Scientist: The target is a Bacillus transcriptional regulator of the Fnr family: MKNKDIVHQLKKFPLLASLNKRDLEDMKQFIYWRSYHKGQILFMEDDPRERMYLLLDGFIKLEKSNEAGSMFYTDYVRPHTLFPFGGLFRDEHYHYAAEALTDIELYYIPMNIFEDLVRDNKNLLYDILNHLSDILALHEERLKRITLSHAHDRVTQAIYYLTESLGQKESNSTVINCPITAAEIAKISGTSRETVSAVLKKLRCEGVISQMNKQIMINRPEYFM

The starting minibinder is: MTKFERADVEFLQRKAARAGMSPEEAAAEIERDRAALARHYTTVDPKDKPLVEFPDDPLLLRR

All structures and binding outcomes here are computed predictions, not measurements.

What does K15F do in the binder's first helix?

Colleague: Predicted binding is reduced. An aromatic ring replaces a positive charge, but neither this candidate nor the start docks reliably, so contacts cannot explain why.

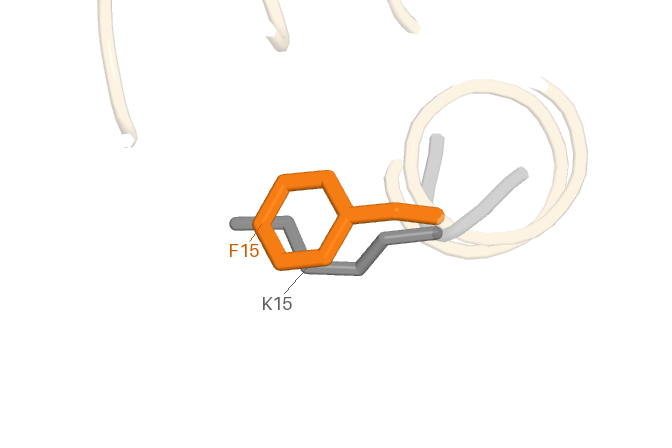
K15F, with the old binder overlaid on the new pose, shows the old side chain gray and the new orange; target residues, blue in close-ups, are too distant to appear. Only one of the repeated predictions is pictured each time, with dashes for its possible hydrogen bonds; the discussion ignores those that don't recur across predictions.

Scientist: What about R39K/V44W/L51V?

Colleague: This is a poorer predicted binder. The second helix keeps its charge, while the following loop gains bulk at 44 and loses some at 51. Its placement remains uncertain.

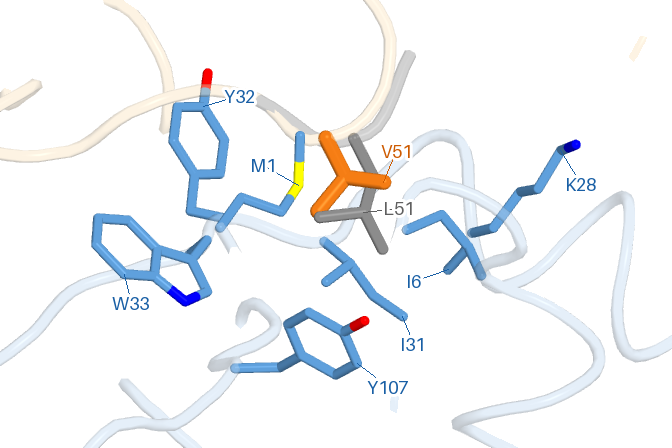
L51V with target Met1, Ile6, Lys28, Ile31, Tyr32, Trp33 and Tyr107.

Scientist: And R18K/R39K/D48Y?

Colleague: Predicted binding is reduced. Each helix trades an arginine for lysine and the loop loses an acid, with no dependable structure to interpret.

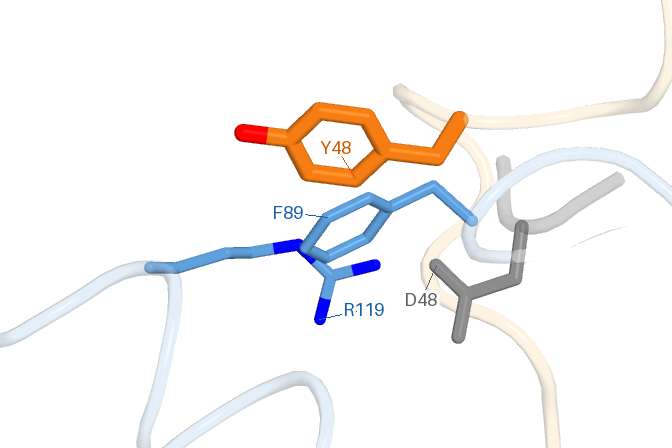
D48Y, overlaid on the new pose, with target Phe89 and Arg119.

Scientist: How does L37H fare?

Colleague: It makes a poorer predicted binder. A hydrophobic position in the second helix becomes more polar, but its contacts are unresolved.

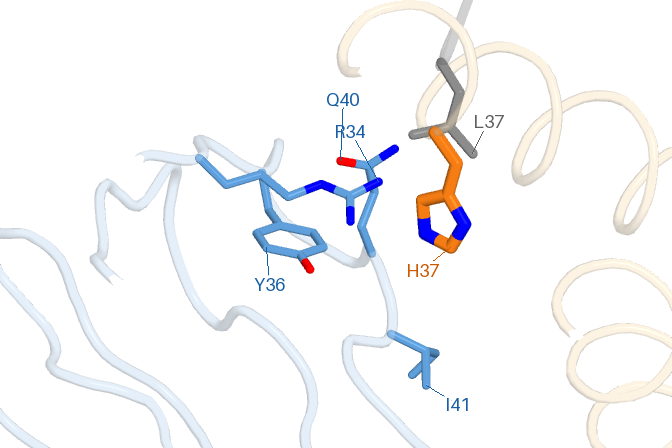
L37H, overlaid on the new pose, with target Arg34, Tyr36, Gln40 and Ile41.

Scientist: And R39Y, in the same helix?

Colleague: Predicted binding is reduced. Tyrosine removes a positive charge, though the docking is too doubtful to supply a reason.

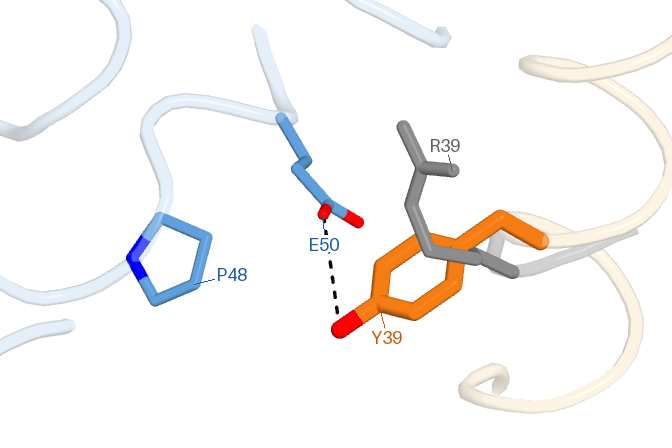
R39Y with target Pro48 and Glu50.

Scientist: What comes of F11K?

Colleague: A poorer predicted binder. The first helix exchanges a ring for a flexible, charged chain, still without a settled position on the target.

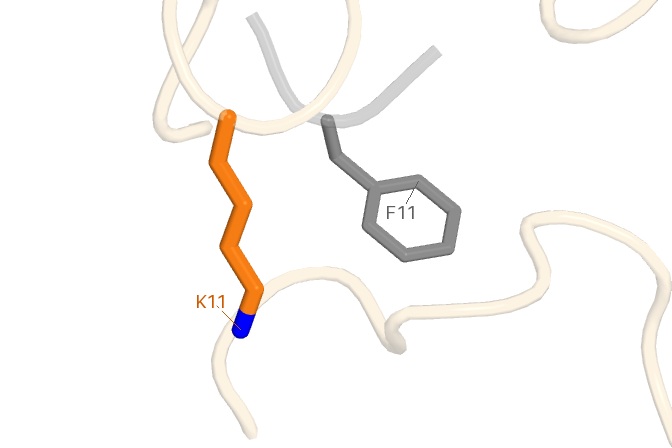
F11K, overlaid on the new pose, with no target residue nearby.

Scientist: And K49E?

Colleague: Predicted binding is reduced by this charge reversal in the loop, with no trustworthy contacts to explain it. The start remains the running best.

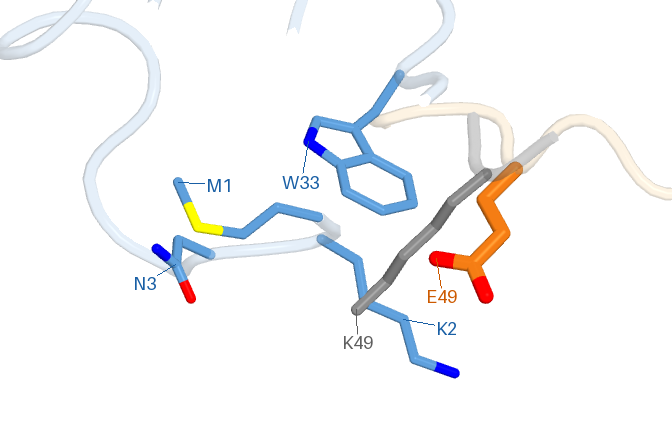
K49E with target Met1, Lys2, Asn3 and Trp33.

Scientist: What about K15R/D33Q/H40F?

Colleague: Predicted binding is greatly improved, and this becomes the running best. Unlike the start, it docks convincingly. In the first helix, Arg15 forms salt bridges with target Asp23, Asp26, Asp116 and Asp120. In the second, Gln33 hydrogen-bonds to target Asn112 through backbone and side chain, while Phe40 nestles against target Tyr32, Arg51, Tyr108, Ile109 and Pro110.

Arginine's broad charged group plausibly suits clustered acids, and phenylalanine a largely hydrophobic patch. The mutations arrive together, though, so none earns individual credit.

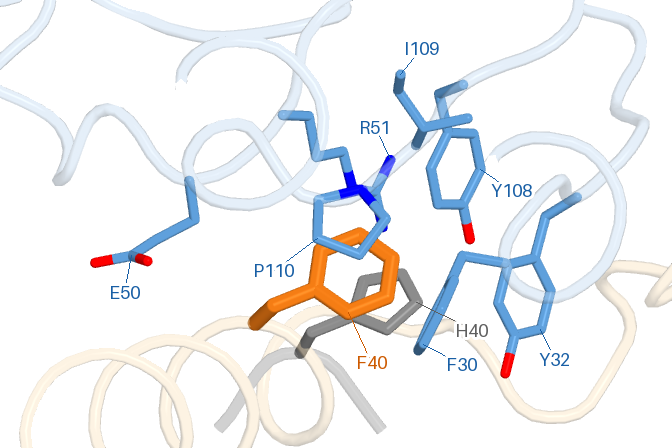
H40F with target Phe30, Tyr32, Glu50, Arg51, Tyr108, Ile109 and Pro110.

Scientist: From there, what does F11D/V44Q/D48E do?

Colleague: Predicted binding is sharply reduced, and reliable docking is lost. Previously, binder Phe11 lay against target Asp26, Gln29 and Phe30, and binder Val44 against target Tyr32. The loop's Asp48 paired with target Arg34 and Arg51 and hydrogen-bonded to target Tyr108. Making hydrophobic contacts polar may hurt, as may lengthening a well-placed acid.

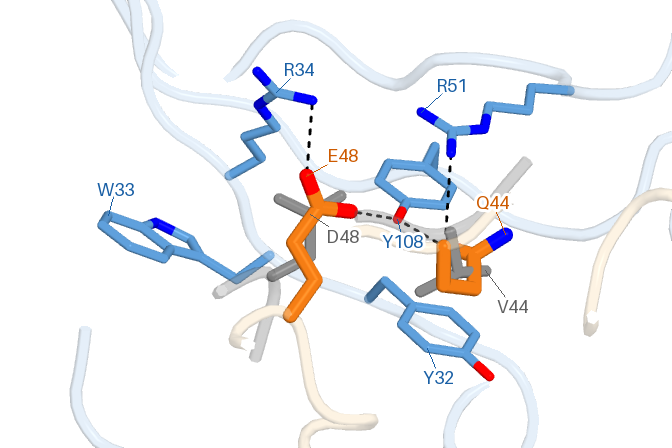
D48E and V44Q with target Tyr32, Trp33, Arg34, Arg51 and Tyr108.

Scientist: And R18Y/R39N/F40I?

Colleague: This candidate is a much poorer predicted binder, with no clear placement. It gives up salt bridges from binder Arg18 to target Asp26 and from binder Arg39 to target Glu50. Branched isoleucine may also fill Phe40's site badly. Any of these could outweigh removing Arg18's like-charge encounter with target Arg22.

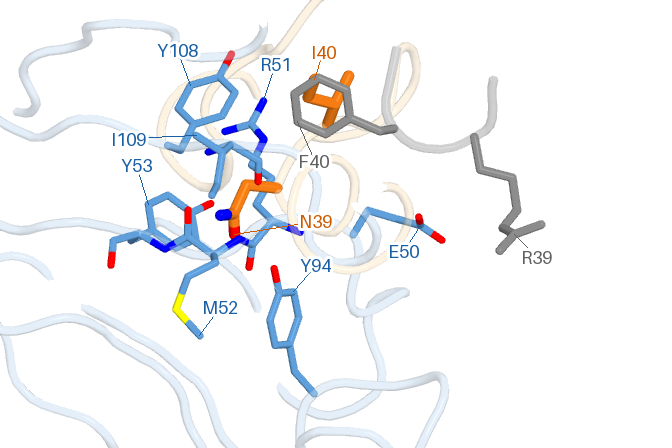
F40I and R39N, overlaid on the earlier pose, with target residues including Glu50, Arg51, Tyr108 and Ile109.

Scientist: How does A19K fare?

Colleague: Predicted binding is improved, so the mutation joins the running best. Alanine, in the first helix, had no consistent target contact. Lysine reaches target Asp116 and Asp120, forming salt bridges with both and resting against the latter. Its length probably brings this acidic patch within range.

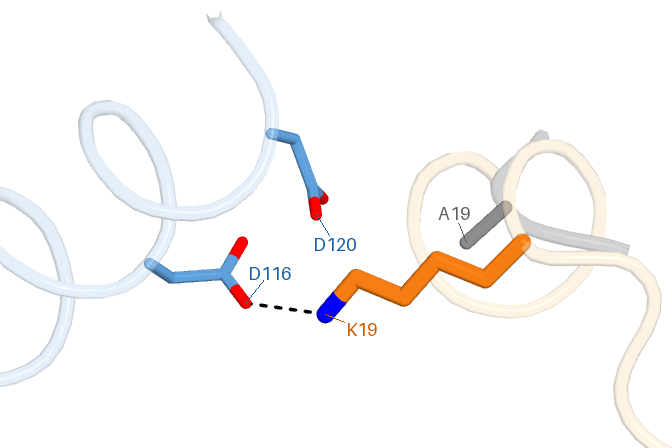
A19K with target Asp116 and Asp120.

Scientist: What about D48I/P50L/L51H, in the loop?

Colleague: Predicted binding is greatly reduced, and the binder shifts. Ile48 only grazes target Tyr108, losing aspartate's hydrogen bond there and its salt bridge to target Arg34. Binder Pro50 had rested on target Tyr32, and binder Leu51 on target Ile6, Ile31 and Tyr107, with a backbone hydrogen bond to Ile31. Neither replacement holds a steady contact.

Binder Lys49 also loses its packing and backbone pairing with target Trp33. The loop seems to peel away, which a new contact between binder Phe11 and target Gln29 does not offset.

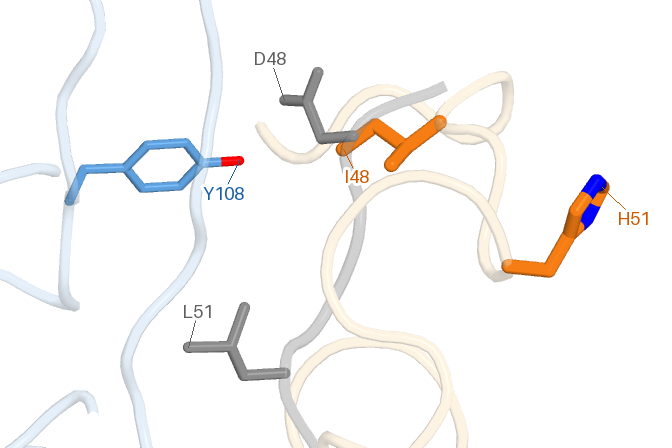
L51H and D48I, overlaid on the new pose, with target Tyr108.

Scientist: And L12Y/L37P/K47L?

Colleague: It is a far poorer predicted binder, and its docking becomes uncertain. Binder Leu12 had no stable partner, and binder Lys47 sat near the like-charged target Arg34. Binder Leu37, however, fitted against target Phe30, Pro110 and Ile113. Proline could spoil that fit and distort the second helix, although its effect is not isolated.

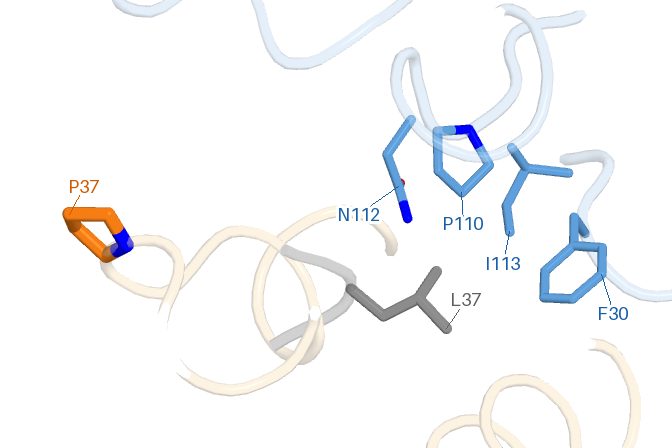
L37P, overlaid on the earlier pose, with target Phe30, Pro110, Asn112 and Ile113.

Scientist: What does F4R do?

Colleague: It gives a better predicted binder, now the running best. Early in the first helix, phenylalanine made no lasting contact, whereas arginine donates a hydrogen bond to the backbone of target Gln29. Binder Asp8 gains a hydrogen bond to that glutamine and packing against target Phe30, while binder Leu51 trades target Tyr107 for Lys28. The gain may reflect better seating of this helix end.

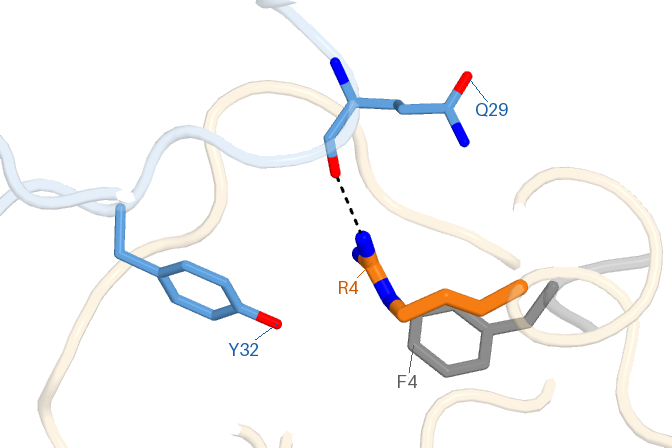
F4R with target Gln29 and Tyr32.

Scientist: And K19N?

Colleague: Predicted binding is essentially unchanged, so the running best keeps lysine. Asparagine replaces the salt bridges to target Asp116 and Asp120 with a hydrogen bond to Asp120. Since lysine beats alanine but roughly ties asparagine, a polar contact may suffice here without a charge.

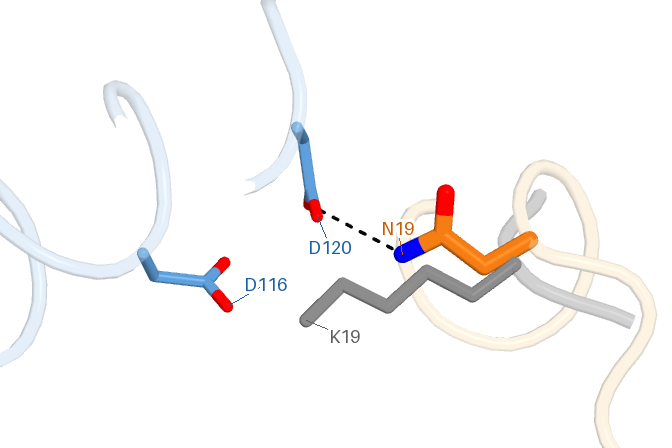
K19N with target Asp116 and Asp120.

Scientist: Which candidate is best overall?

Colleague: The one carrying F4R/K15R/A19K/D33Q/H40F, a far better predicted binder than the start, with a confidently modelled interface: MTKRERADVEFLQRRAARKGMSPEEAAAEIERQRAALARFYTTVDPKDKPLVEFPDDPLLLRR

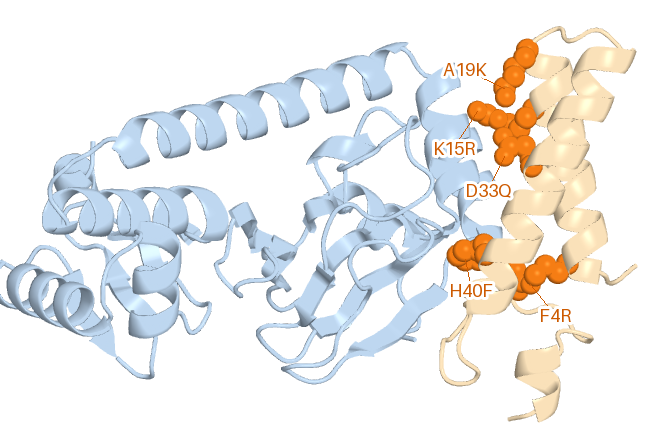
The whole final complex, with the target pale blue, the binder pale orange and side chains differing from the start as orange spheres.

Scientist: What does this target want from a binder?

Colleague: The predictions favor a first helix offering Arg14, Arg15 and Arg18 to the target's aspartates, with lysine or asparagine at 19. Binder Arg4 and Asp8 supply hydrogen bonds to target Gln29, and binder Gln33 to target Asn112.

They also favor hydrophobic binder residues: Phe11 and Leu37 against target Phe30 and Ile113, and Phe40 and Val44 around target Tyr32. Nearby charges are complementary, with binder Arg39 meeting target Glu50 and binder Asp48 meeting target Arg34 and Arg51. The binder's Lys49, Pro50 and Leu51 run along target Ile31 to Trp33, combining packing with backbone hydrogen bonds.

The predictions argue against making those hydrophobic positions polar, stripping the arginine salt bridges, putting proline in the second helix or remodelling the loop from 48 to 51. Those warnings rest mostly on combined mutations, so each position's share remains an inference.